# Fitting a minibinder to a flavin reductase

A binder for this site on an Alcaligenaceae flavin reductase faces a mixed chemical problem. Valines, alanines and aromatic rings offer nonpolar surface, but they lie among glycines, exposed backbone groups and positively charged side chains. Covering the greasy patches must be balanced against finding partners for the polar groups beside them.

Target sequence: MLSSEEFKRCIGSFPTGVAVVTATAADGTPVGVTVSSLTSVSLTPPLILFCLDKHALSRQAFSGSRQFRVHVLAREQAGMAVRFAKRGVAKFAQPAAPQAGLEPPHLPDTHASMLCDTACEYDAGDHVILVGRVVAVESGGDADPLVYYRGRFGRFSGDAPASHA

Starting minibinder, 90 residues: GDEEDEFFFFDDDSDEQMLFLLKSLLEFVLKDIKNPKDVIEILEEAVEILEDLQEEEAEDDDDKELREEIEESLELVERLREEYEEKLER

Co-folded model of the target and the binder:
Amino acid sequence: MLSSEEFKRCIGSFPTGVAVVTATAADGTPVGVTVSSLTSVSLTPPLILFCLDKHALSRQAFSGSRQFRVHVLAREQAGMAVRFAKRGVAKFAQPAAPQAGLEPPHLPDTHASMLCDTACEYDAGDHVILVGRVVAVESGGDADPLVYYRGRFGRFSGDAPASHA
Amino acid sequence: GDEEDEFFFFDDDSDEQMLFLLKSLLEFVLKDIKNPKDVIEILEEAVEILEDLQEEEAEDDDDKELREEIEESLELVERLREEYEEKLER
Repeated sequence: MLSSEEFKRCIGSFPTGVAVVTATAADGTPVGVTVSSLTSVSLTPPLILFCLDKHALSRQAFSGSRQFRVHVLAREQAGMAVRFAKRGVAKFAQPAAPQAGLEPPHLPDTHASMLCDTACEYDAGDHVILVGRVVAVESGGDADPLVYYRGRFGRFSGDAPASHA
Repeated sequence: GDEEDEFFFFDDDSDEQMLFLLKSLLEFVLKDIKNPKDVIEILEEAVEILEDLQEEEAEDDDDKELREEIEESLELVERLREEYEEKLER
């Protein structure tokens, strides 16, 4: 029998980026969640997926939403990563009235973002897999992305071939 | 020490996971973020998160060790924030 500790140790050896996924619930409430599970699925059509715990407070908002937005976090946004990993409230400014539109919240200054139409949802143990069709993209500047490896934040530092310039 | 690193899924809702992530955040910021204004901004986010945790844990009387760790973390983050703010004001 595989222990959760053995599994976590093994999967944690796979470095990932960090993303925050947002949606707007049917009642206008904004939601967001930090994930390390962003994965490309298809080029034609352009599809991605992420995984969401069935018991997350935002689960019903994501399952009921026609769209979500994926934000690939920049190195300087590790604080945002932790904030959106926290369960509960206070992830967004509390508006007196939620915006009536159902577009997913757009978090500024991220490394990249993708607006997605929700395509399908699959049951996968204690998570669901949410697949989105990418309908719009935004690229940030040249800032480094945030990296997550073995439970620690890091940054990408590519090999620097500047000696050839 | 010689403790092995722990991996947590970001959507694990435990307060223990949140404190681990906050420690990882502080280590990363102090080591890798050079701009003092960026450091202050991230420390302010850490304060907000710790204050939310403190408020939530005030409703749960059974976890004294967790409450003490939250208080110690908040005190540390506030001292670091004040230190960086003083450097900017000079």

All structures and effects on binding described here came from computational prediction, with no laboratory measurement behind them. Each variant was compared with the parent sequence, meaning the best design up to that point. Changes were always made in the binder.

## The N-terminal loop and outlying positions

The first variant changed Glu6 to Tyr and Phe7 to Pro in the N-terminal loop, and Asp52 to Glu in helix 2. Glu6 had grazed target Arg150 and Gly151, Phe7 had rested on target Lys8, Ile11, Gly12 and Tyr148, and Asp52 had just reached target Lys86 and Val89.

This variant was expected to be a stronger binder and became the parent sequence. Tyr6 lay against target Arg150 and Gly151, and Glu52 against target Val89. Pro7 took over a backbone hydrogen bond to target Tyr148 from binder Phe8, which now touched target Ile11. Proline may have steadied the loop, but the three contributions could not be separated.

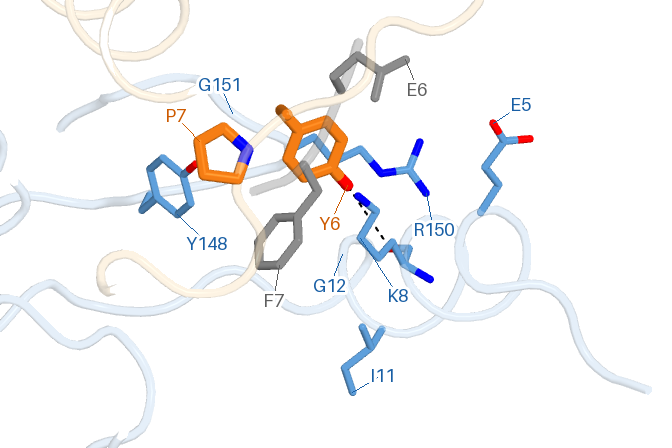
Glu6 to Tyr and Phe7 to Pro near target Lys8, Tyr148 and Arg150, with old side chains in gray, new ones in orange and target residues in blue. Only one of the repeated predictions is pictured each time, with dashes for its possible hydrogen bonds; the text follows the consensus of the predictions, so the two can differ.

Glu68 to Arg reversed a charge in helix 3, at a position with no lasting target contact. The score was essentially unchanged, so the parent sequence stayed. Arginine found no partner either, which probably explained the indifference.

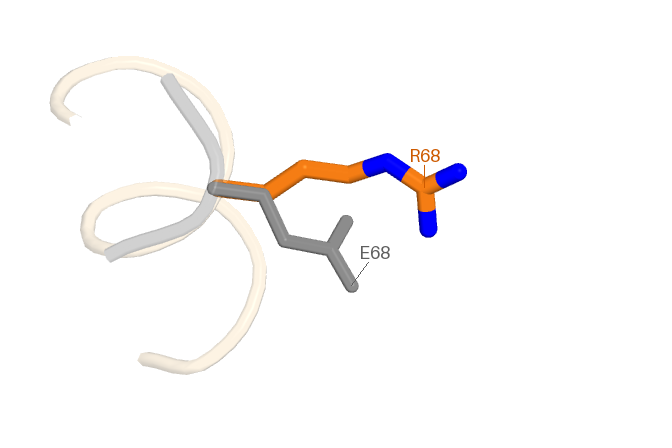
Glu68 to Arg, with no target residue near enough to be drawn.

## The nonpolar surface and its basic rim

Phe10 to Asn came together with Glu52 to Asp and Glu56 to Gln. In the loop, Phe10 had spread over target Val18, Thr34, Val35, Ser36, Ala85, Tyr148 and Phe153. In helix 2, Glu52 had touched target Val89, and Glu56 had formed a salt bridge with target Lys86.

The combination was inferior by the score and was dropped. Asn10 touched target Val35 and hydrogen-bonded to the backbone of target Cys51, while Asp52 and Gln56 only brushed the surface. Lost nonpolar burial and the lost salt bridge were both plausible causes.

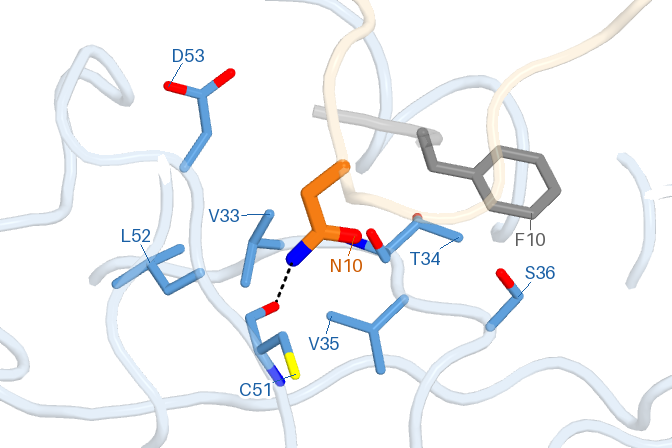
Phe10 to Asn among target Thr34, Val35, Ser36 and Cys51.

In helix 1, Leu21 to Ile reshaped a side chain that had leaned on target Val82 and Tyr148. A weaker binder was expected, and leucine stayed. Ile21 kept target Val82 but traded Tyr148 for Phe153. Isoleucine branches closer to the backbone, which may have suited both this surface and the helix less well.

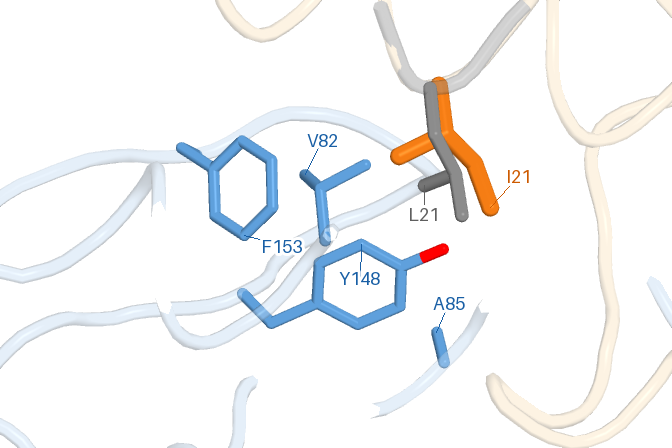
Leu21 to Ile beside target Val82, Tyr148 and Phe153.

Leu53 to Gln replaced a helix 2 residue that had rested on target Lys86. By the score, this variant was inferior, and it was set aside. Glutamine hardly reached the lysine. A lysine has a long hydrocarbon stem beneath its charge, and leucine probably covered that stem better.

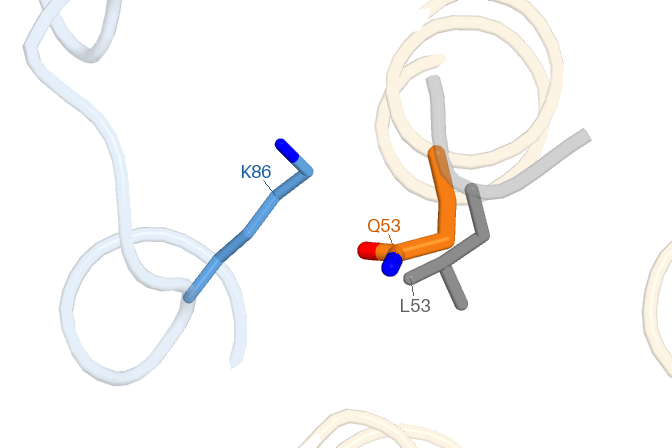
Leu53 to Gln next to target Lys86.

Phe10 to Leu removed the ring that had spanned the target's surface from Val18 and Thr34 to Tyr148 and Phe153. The result was expected to be a stronger binder and became the new parent sequence.

Leu10 touched only target Thr34 and Tyr148, but its neighbours gained contacts. Binder Tyr6 and Phe8 made backbone hydrogen bonds to target Lys8 and Ser36, respectively, and binder Asp12 settled against target Ala56. A smaller, still nonpolar side chain may have let the whole loop seat better.

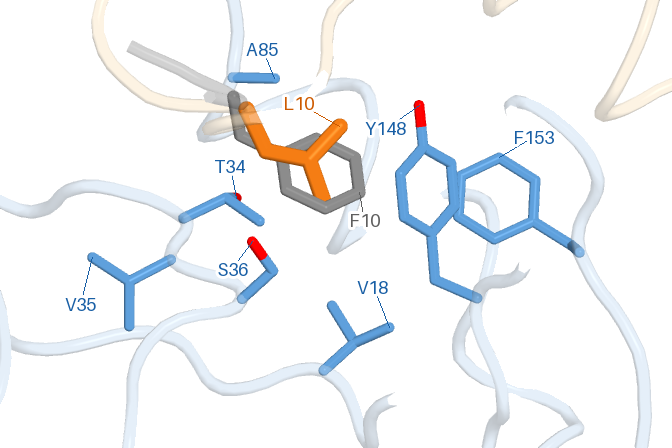
Phe10 to Leu among target Val18, Thr34, Tyr148 and Phe153.

## Along the loop and into the helices

Phe9 to His, Asp12 to Ile and Leu21 to Pro were made together. Phe9 had touched target His127, and Leu21 had covered target Val82, Tyr148 and Phe153. Asp12 had contacted target Ala56, formed a salt bridge with target Arg87 and shared a backbone hydrogen bond with target Ala85.

This variant was expected to be a much weaker binder and was discarded. The model could not place it reliably on the target. Proline inside helix 1 was a likely culprit, as was the removal of the aspartate's charge, but neither was tested alone.

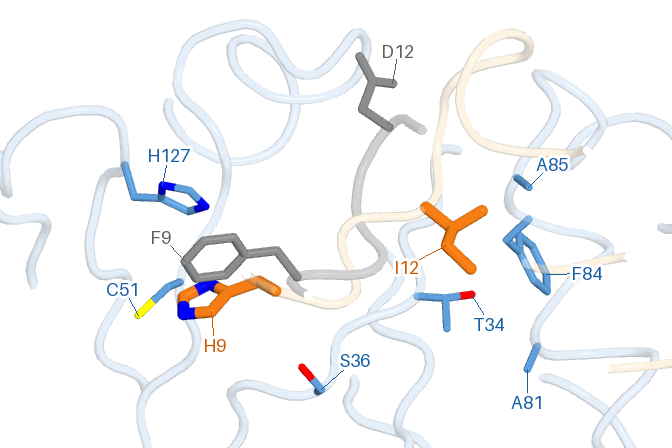
Asp12 to Ile and Phe9 to His, with target Ser36, Ala85 and His127.

Glu3 to Asn neutralized a residue near the N-terminus that had no persistent target contact. The score hardly moved, and the change was not kept. Asn3 was just as unattached, and a contact lost between binder Asp38 and target Glu76 had no evident cost.

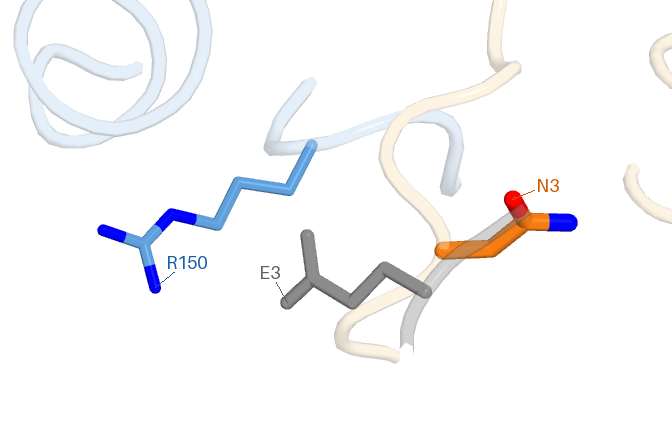
Glu3 to Asn, with target Arg150.

Another variant combined Phe9 to Met, Leu25 to Thr and Ile49 to Val. Phe9 had lain on target His127. Leu25, in helix 1, had covered target Ala78, Gly79 and Val82, and Ile49, in helix 2, had met target Val82 and Arg83.

It was about level with the parent sequence, which was retained. Met9 kept target His127, reached Cys51 and made backbone hydrogen bonds with Ser36, although binder Phe8 lost its own bond to that serine. Thr25 and Val49 both still touched target Val82. Gains and losses may have cancelled.

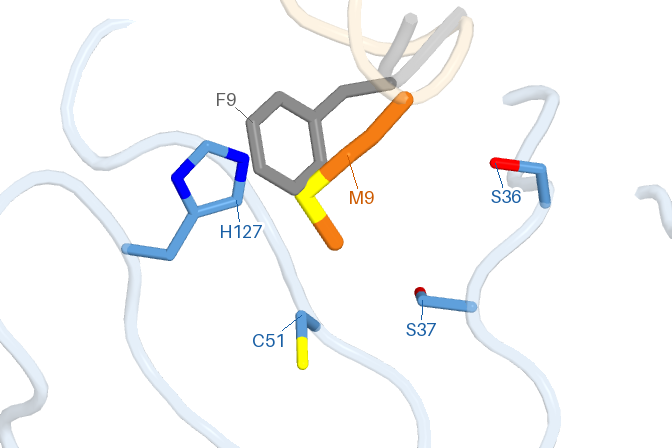
Phe9 to Met near target Ser36, Cys51 and His127.

Asp13 to Tyr altered a loop residue that had rested on target Ala85 and made backbone hydrogen bonds with both Ala85 and Arg87. It proved inferior by the score and was not carried forward. Tyr13 kept only the bond to Ala85, and binder Tyr6, Phe8 and Asp11 each lost a hydrogen bond. The bulky ring may have pushed the loop out of position.

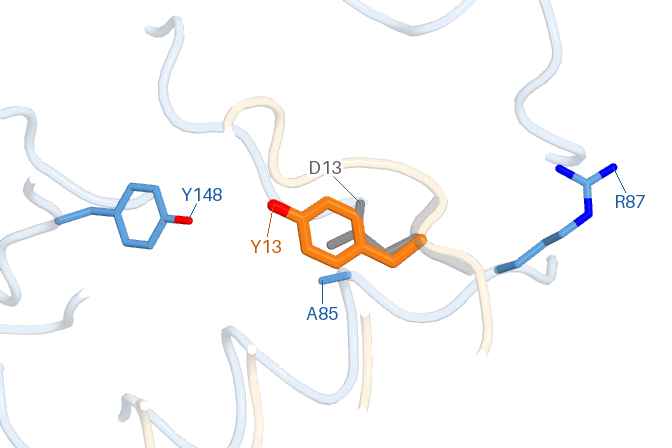
Asp13 to Tyr beside target Ala85, Arg87 and Tyr148.

## The contact face of helix 1 and its surroundings

Phe28 to Trp enlarged a ring that had nestled among target Arg75, Ala78, Leu146, Phe153 and Gly154. The variant was expected to bind more weakly, so phenylalanine remained. Trp28 hydrogen-bonded to the backbone of target Arg75 and reached Arg155, but lost Ala78 and Leu146. The larger ring apparently fitted this nonpolar spot less well.

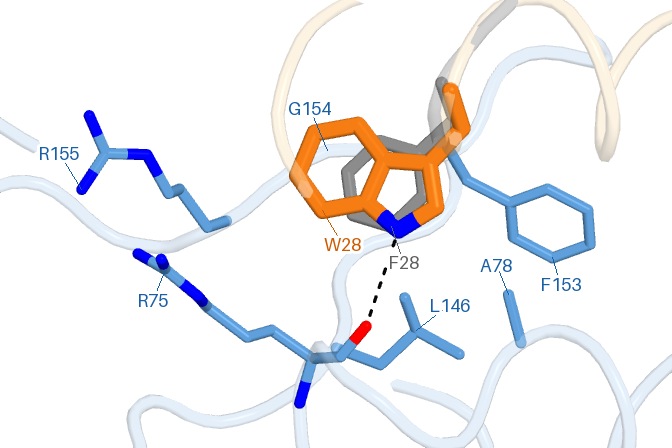
Phe28 to Trp among target Arg75, Ala78, Leu146 and Phe153.

Leu25 to Tyr put a ring where leucine had faced target Ala78, Gly79 and Val82. This was far inferior by the score and was rejected. No trustworthy bound arrangement emerged. The helices probably approached too closely here for tyrosine, whereas the smaller threonine had been accommodated alongside other changes.

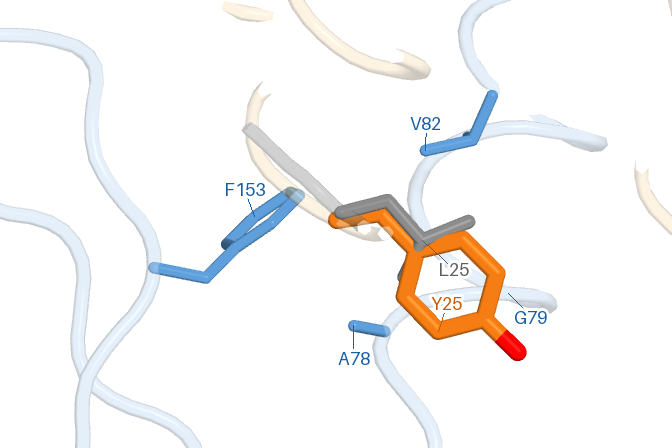
Leu25 to Tyr facing target Ala78, Gly79 and Val82.

Met18 to Arg, in helix 1, was combined with Glu52 to Arg and Glu56 to Ser. Met18 had lain across target Val82, Ala85 and Lys86. In this parent sequence, Glu52 and Glu56 had formed salt bridges with target Arg83 and Lys86, respectively.

A much weaker binder was expected, and all three changes were dropped. Arg18 put its positive charge beside target Lys86, while Arg52 and Ser56 held no stable contact. Together they likely turned attraction to this basic rim into repulsion.

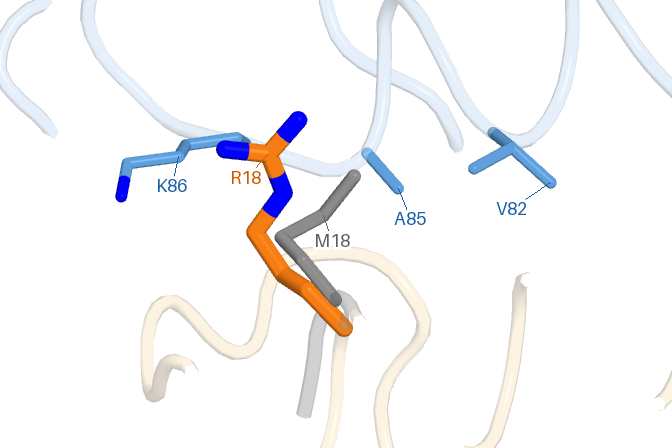
Met18 to Arg near target Val82, Ala85 and Lys86.

Asp13 to Leu changed the loop residue that had touched target Ala85 and bonded through its backbone to Ala85 and Arg87. This variant was superior by the score and became the parent sequence. Leu13 kept the same contacts, while binder Phe8 lost its bond to target Ser36, so the contacts did not explain the gain. Leucine may have been easier to bury than aspartate, without the bulk of tyrosine.

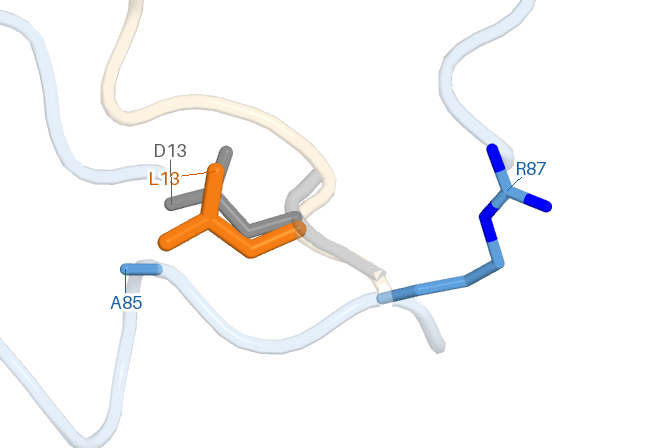
Asp13 to Leu beside target Ala85 and Arg87.

Phe28 to Tyr added a hydroxyl to the ring seated among target Arg75, Ala78, Leu146, Phe153 and Gly154. Expected binding was much the same, and the parent sequence stood. Unlike tryptophan, tyrosine kept target Ala78 and Leu146 while bonding to the Arg75 backbone. The loss of a bond between binder Glu45 and the target Met80 backbone may have offset that addition.

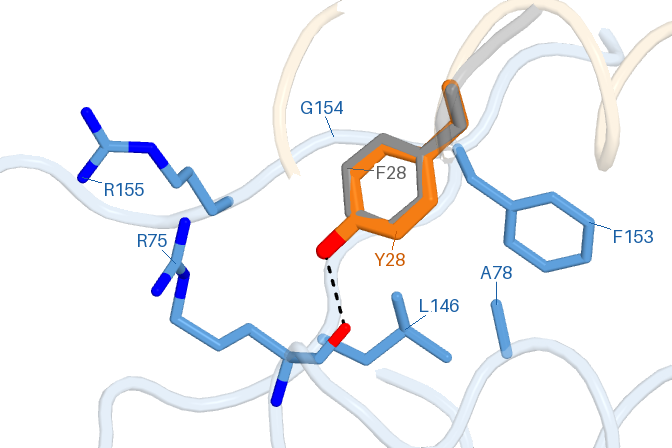
Phe28 to Tyr among target Arg75, Ala78, Leu146 and Phe153.

## What this target wants from a binder

The best design carried Glu6 to Tyr, Phe7 to Pro, Phe10 to Leu, Asp13 to Leu and Asp52 to Glu. It was expected to be a much stronger binder than the starting design, and its interface was predicted with confidence.

Final sequence: GDEEDYPFFLDDLSDEQMLFLLKSLLEFVLKDIKNPKDVIEILEEAVEILEELQEEEAEDDDDKELREEIEESLELVERLREEYEEKLER

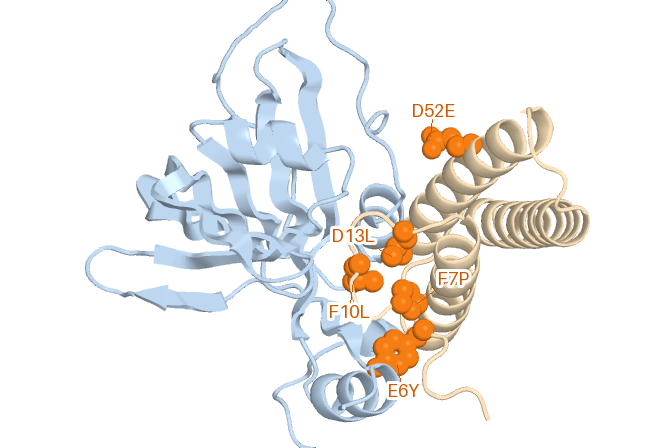
The final complex, with the target in pale blue, the binder in pale orange and side chains that differ from the start as orange spheres.

In the binder's loop, the predictions favored medium-sized nonpolar side chains at positions 10 and 13, with backbone hydrogen bonds to target Ala85, Arg87 and Tyr148 preserved. Tyr6 and Pro7 were supported only as a group with Glu52. In helix 1, they favored leucine at 21, nothing bulky at 25, and phenylalanine or tyrosine at 28, over the patch formed by target Ala78, Val82, Leu146 and Phe153.

At the basic rim, the preferred designs kept binder Met18 and Leu53 against target Lys86, and offered acidic partners to target Arg83, Lys86 and Arg87. The predictions argued against large rings at binder positions 13 and 25, isoleucine at 21 and tryptophan at 28. On the evidence of combined changes, they also discouraged proline within helix 1 and positive charge facing that rim.